The target is a TIGR01777 family protein from Chlorobiaceae.

Target sequence: MEGHIVITGATGVIGSEVARRLIKSGREVVVFARSPQSAAAKVPGAADYVRWDSDMAPDGWSSSIDGAYAVIHLAGRPLLETRWTEEHKVACYDSRIKGTRALVAAMASASVKPKVFVSSSAIGYYGSFDRCEETDPLTEKAAPGKDFLAKICFDWEKEARPAETLGTRVVLLRTGIVLSTKGGMLQKMMIPFSYFVGGPVGSGDQCLSWIHLDDEVSIILQALDNADWSGPVNAVAPEPVSMKAFADSLGLVMHRPSLFPVPKLAVQILLGEGADYAVKGQKVSPEFLKERDFHFAWPSLNEALADLVSRGI

Starting binder sequence: SDDDEEMERVLRKFLKKYPGKALKNPPAVVEDAIEIAKEYDSNELLGGLMLIVVMLVDRDARAEAAAN

All structures and binding outcomes here were computed by prediction; none was measured in an experiment.

The first variant combined Arg12Lys and Leu46Asn. The binder's Arg12, in helix 1, had touched target Ile269, and Leu46, in helix 3, had rested on target Val197 and Phe260. Built from the reference (the best design so far, here the starting one), it was predicted to be a far weaker binder. It could not be placed reliably on the target, so contacts offered no explanation.

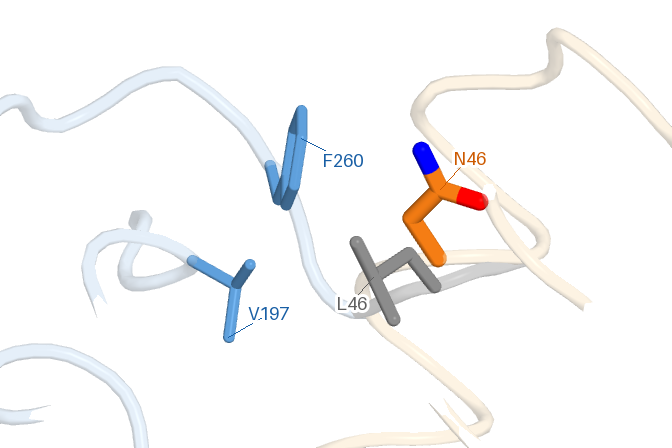
Leu46Asn near target Val197 and Phe260, with the old side chain gray, the new one orange and target residues blue. Throughout, dashed lines are the polar contacts of just the one model drawn; the text follows the consensus of the predictions, so the two can differ.

Arg12Ile came with Val54Trp, altering the contact with target Ile269 and a helix 3 valine that lay against target Lys188, Ile191 and Pro192. Benchmarked against the reference, the variant ranked far lower for predicted binding. Its placement was uncertain too. Tryptophan may have been too bulky, though its effect was not isolated.

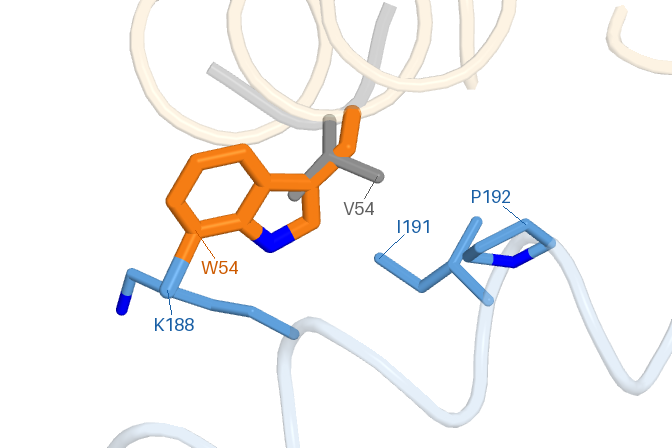
Val54Trp near target Lys188, Ile191 and Pro192.

Leu51Tyr changed a helix 3 residue nestled among target Val262, Ala266, Val267 and Leu270. What it did, basically, was boost predicted binding, and the variant became the reference. Tyrosine kept all four partners, while binder Leu11 gained target Leu265 and binder Asp58 reached target Lys188. The broad ring probably filled this hydrophobic patch better.

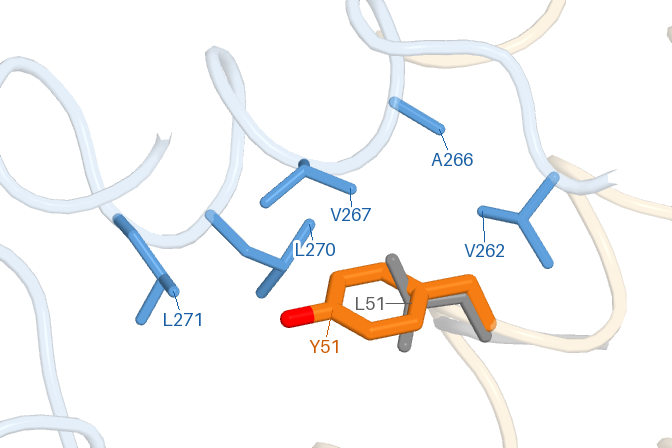
Leu51Tyr among target Val262, Ala266, Val267, Leu270 and Leu271.

Pro27Trp and Val54Gln replaced a helix 2 proline that grazed target Tyr195 and the valine beside target Lys188, Ile191 and Pro192. Together they seemed to hurt binding in the model. Trp27 engaged Tyr195, but Gln54 lost Pro192, binder Tyr51 lost target Ala266, and binder Asn43 lost its hydrogen bond to the target backbone. Those losses may have outweighed the new contacts.

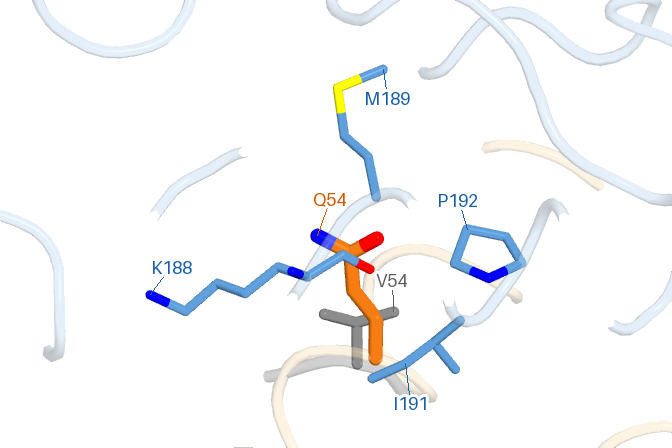
Val54Gln near target Lys188, Met189, Ile191 and Pro192.

Ile52Trp enlarged a helix 3 residue that had touched target Leu270. Think of it as a large downgrade to predicted binding. Tryptophan contacted target Ala266, Ile269 and Leu270 and hydrogen-bonded to the Ala266 backbone, yet binder Met7, Glu8 and Leu11 all lost target Leu265. The ring apparently won its contacts by displacing helix 1.

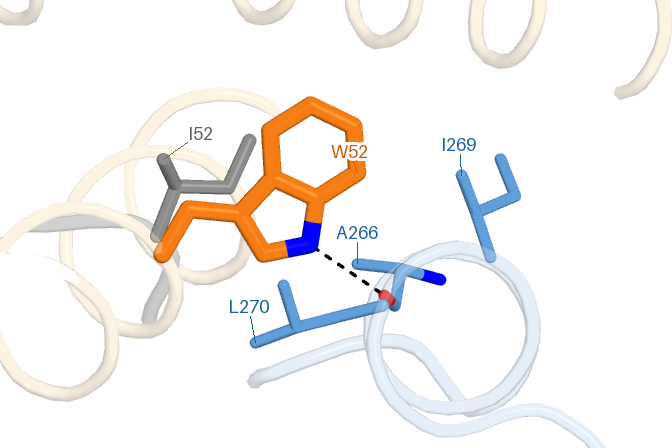
Ile52Trp beside target Ala266, Ile269 and Leu270.

Asn43Lys was paired with Val54Phe. Asn43, in helix 3, had touched target Phe260 and hydrogen-bonded to the backbone of target Leu259, while Val54 met target Lys188, Ile191 and Pro192. The pair was expected to lower affinity sharply. Lys43 lacked the hydrogen bond, and Phe54 traded Lys188 for target Tyr195. Binder Val30, Leu46 and Met50 each lost a contact, suggesting that the larger side chains disturbed the surrounding fit.

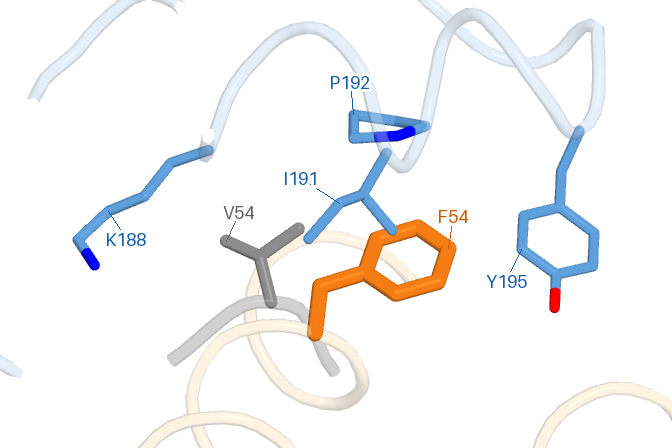
Val54Phe near target Lys188, Ile191, Pro192 and Tyr195.

Next came Glu8Lys and Gly48Ala. Glu8, in helix 1, had leaned on target Leu265, and Gly48, in helix 3, had skimmed target Pro261, Val262, Pro263 and Ala266. Built from the reference, this variant was modelled as a much weaker binder. No dependable arrangement emerged. Even a methyl group might have crowded position 48, but the charge reversal could also have been responsible.

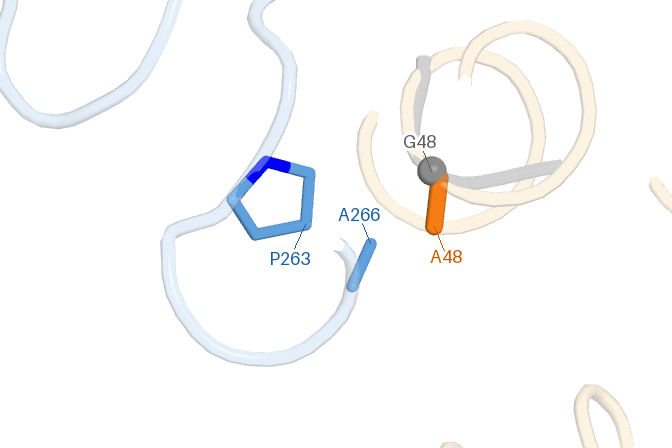
Gly48Ala near target Pro263 and Ala266.

Arg12Tyr and Asn68Tyr changed the arginine against target Ile269 and the binder's last residue, which brushed target Ser38. Compared with the reference, the variant ranked far lower for computed binding. Tyr12 retained Ile269, Tyr68 found no lasting partner, and binder Met55 lost target Lys188. These small differences did not explain so large a drop.

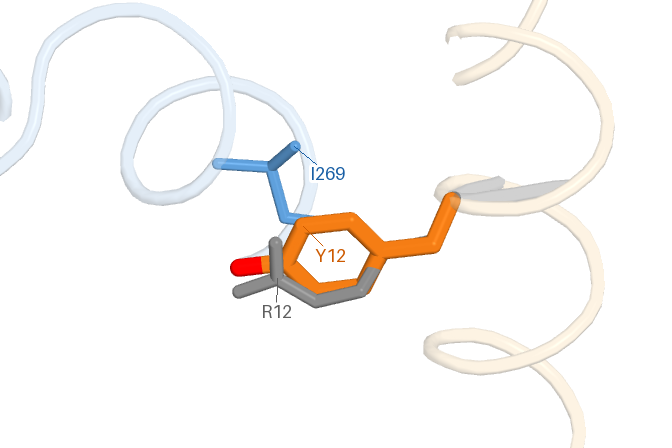
Arg12Tyr beside target Ile269.

Asp4Trp and Met7Tyr both fell in helix 1, where Asp4 had grazed target Leu265 and Met7 had covered target Pro263 and Leu265. Their net effect was to reduce predicted binding greatly. The model could not settle on a bound position; perhaps the two rings demanded too much room.

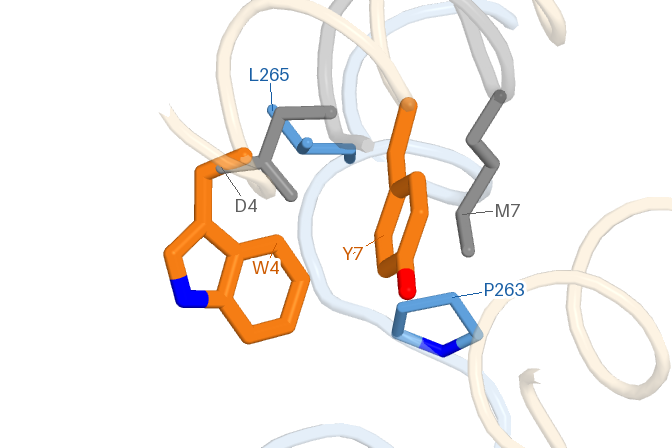
Met7Tyr and Asp4Trp near target Pro263 and Leu265.

Val30Phe changed a helix 2 residue resting on target Tyr195. In the prediction, it seemed to hurt binding badly. Phenylalanine kept Tyr195, but binder Met50 lost target Pro192, and binder Arg62 lost a hydrogen bond to the backbone of target Glu81. The extra bulk probably shifted the binder.

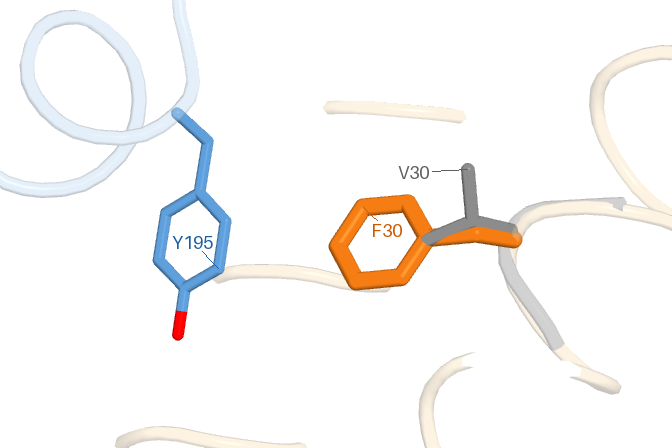
Val30Phe beside target Tyr195, with the old binder superimposed on the new pose.

Tyr51Phe removed the hydroxyl from the ring contacting target Val262, Ala266, Val267 and Leu270. Think of it as a roughly neutral change for predicted binding; the reference kept its tyrosine. Phenylalanine held the same four partners, implying that the earlier gain came from the ring itself.

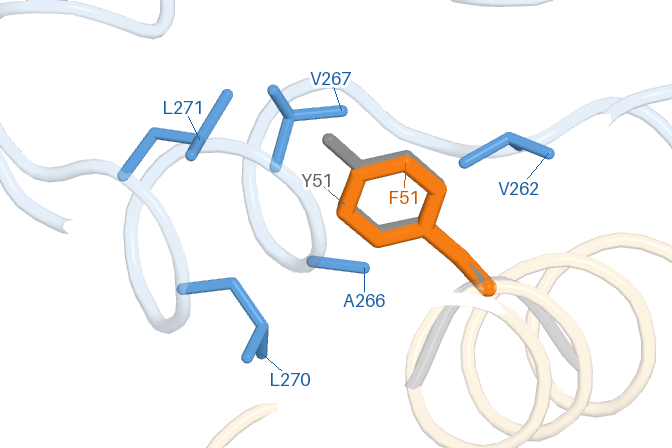
Tyr51Phe among target Val262, Ala266, Val267, Leu270 and Leu271.

Leu46Pro and Val57Ala altered helix 3, where Leu46 had met target Val197 and Phe260 and Val57 had lightly touched target Ile191. They were expected to lower affinity substantially. Pro46 kept only Phe260, Ala57 had no stable contact, and binder Asn43 lost both its partners. Proline lacks the backbone NH that a helix relies on, so local distortion was a plausible cause.

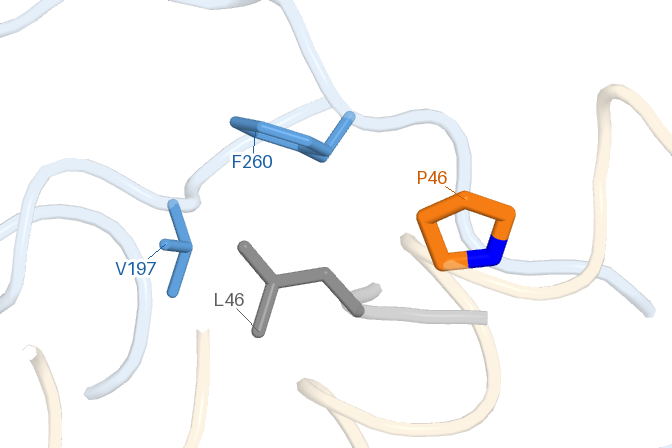
Leu46Pro near target Val197 and Phe260.

Asn43Tyr replaced the asparagine that touched target Phe260 and bonded to the target's Leu259 backbone. Made from the reference, the variant was predicted to be by far the weaker binder. Tyrosine made only glancing contact with both residues, and distant binder Arg62 lost its salt bridge to target Glu81. A ring here seemed to unsettle the seating of helix 3.

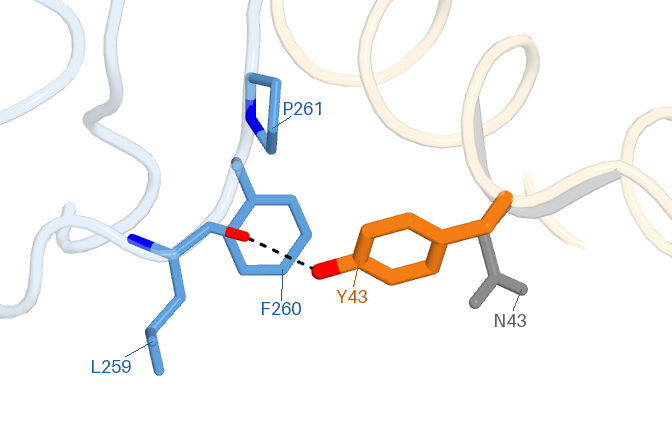
Asn43Tyr near target Leu259, Phe260 and Pro261, with the old binder superimposed on the new pose.

Pro26Leu accompanied Val54Thr. Pro26, in helix 2, had no consistent target contact, whereas Val54 lay against target Lys188, Ile191 and Pro192. Benchmarked against the reference, the variant ranked higher for predicted binding and took its place. Leu26 reached target Tyr195, while Thr54 kept only Lys188. The new hydrophobic contact may have helped, and threonine preserved valine's compact shape, but neither change was tested alone.

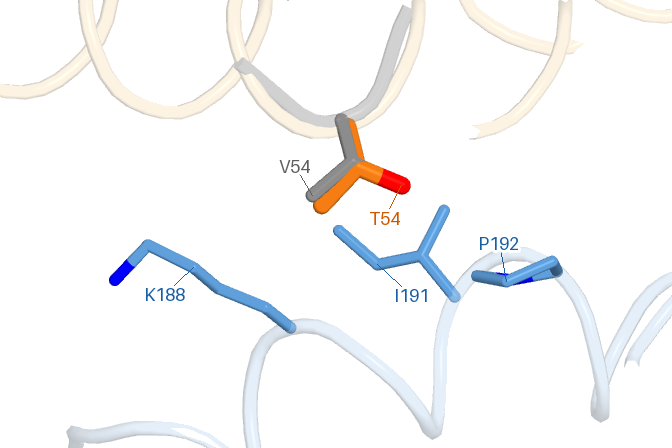
Val54Thr near target Lys188, Ile191 and Pro192.

Pro27Val and Tyr51Met changed the proline grazing target Tyr195 and the ring among target Val262, Ala266, Val267 and Leu270. What they did was cut predicted binding steeply. Val27 still only brushed Tyr195, Met51 lost Ala266 and Val267, and binder Asn43 lost its backbone hydrogen bond. A slender chain probably filled the patch less well, although Pro27Val may have contributed.

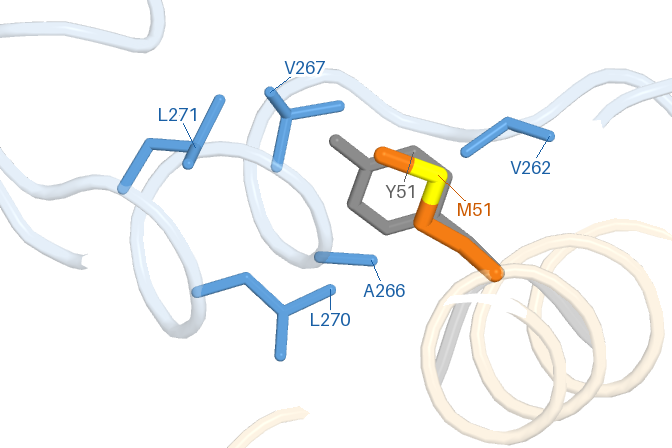
Tyr51Met among target Val262, Ala266, Val267, Leu270 and Leu271.

Pro19Lys and Leu46Gln changed a binder loop residue with no regular target contact and the leucine on target Val197 and Phe260. The pair seemed to help modelled binding and was carried forward. Lys19 made no steady contact, and Gln46 kept both partners. Binder Ile34 gained Val197 and binder Thr54 reached target Ile191 and Pro192, although binder Asn43 and Arg62 lost hydrogen bonds to the target backbone. Glutamine may have had the reach that asparagine and proline lacked, or the loop change may have let the helices settle differently.

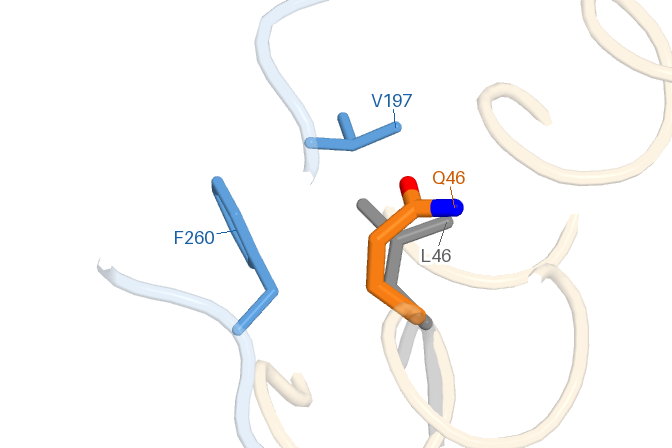
Leu46Gln near target Val197 and Phe260.

That variant was the best overall, carrying Pro19Lys, Pro26Leu, Leu46Gln, Leu51Tyr and Val54Thr. It was predicted to bind far better than the starting design, and its interface was modelled with confidence.

Final binder sequence: SDDDEEMERVLRKFLKKYKGKALKNLPAVVEDAIEIAKEYDSNELQGGLMYIVTMLVDRDARAEAAAN

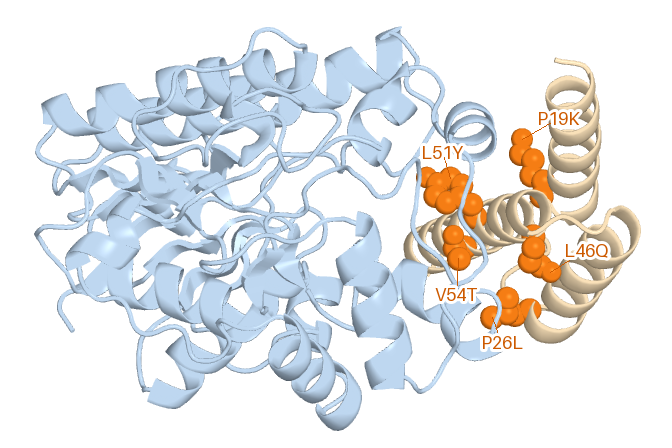
The final complex, with the target pale blue, the binder pale orange and side chains that differ from the start as orange spheres.

The predictions favored an aromatic ring, tyrosine or phenylalanine, at binder position 51, facing target Val262, Ala266, Val267 and Leu270. Beside it, binder Met7, Glu8, Leu11, Arg12 and Ile52 covered the target's hydrophobic stretch from Pro263 to Leu270. Around target Lys188 to Val197, the favored binder had compact residues at 30 and 54, leucine at 26 against Tyr195, and Met50 and Gln46 reaching Val197, though the choices at 26, 46 and 54 were tested only in pairs. Binder Asn43 rested on target Phe260, its hydrogen bond apparently dispensable, while binder Asp58 and Arg62 formed salt bridges with target Lys188 and Glu81.

The predictions disfavored large rings at binder positions 30, 43 and 52. With less certainty, because those changes came in pairs, they also disfavored rings at 4, 7 and 54, proline at 46, and replacing Arg12 or Gly48. Added bulk was favored only where it left the neighboring contacts in place.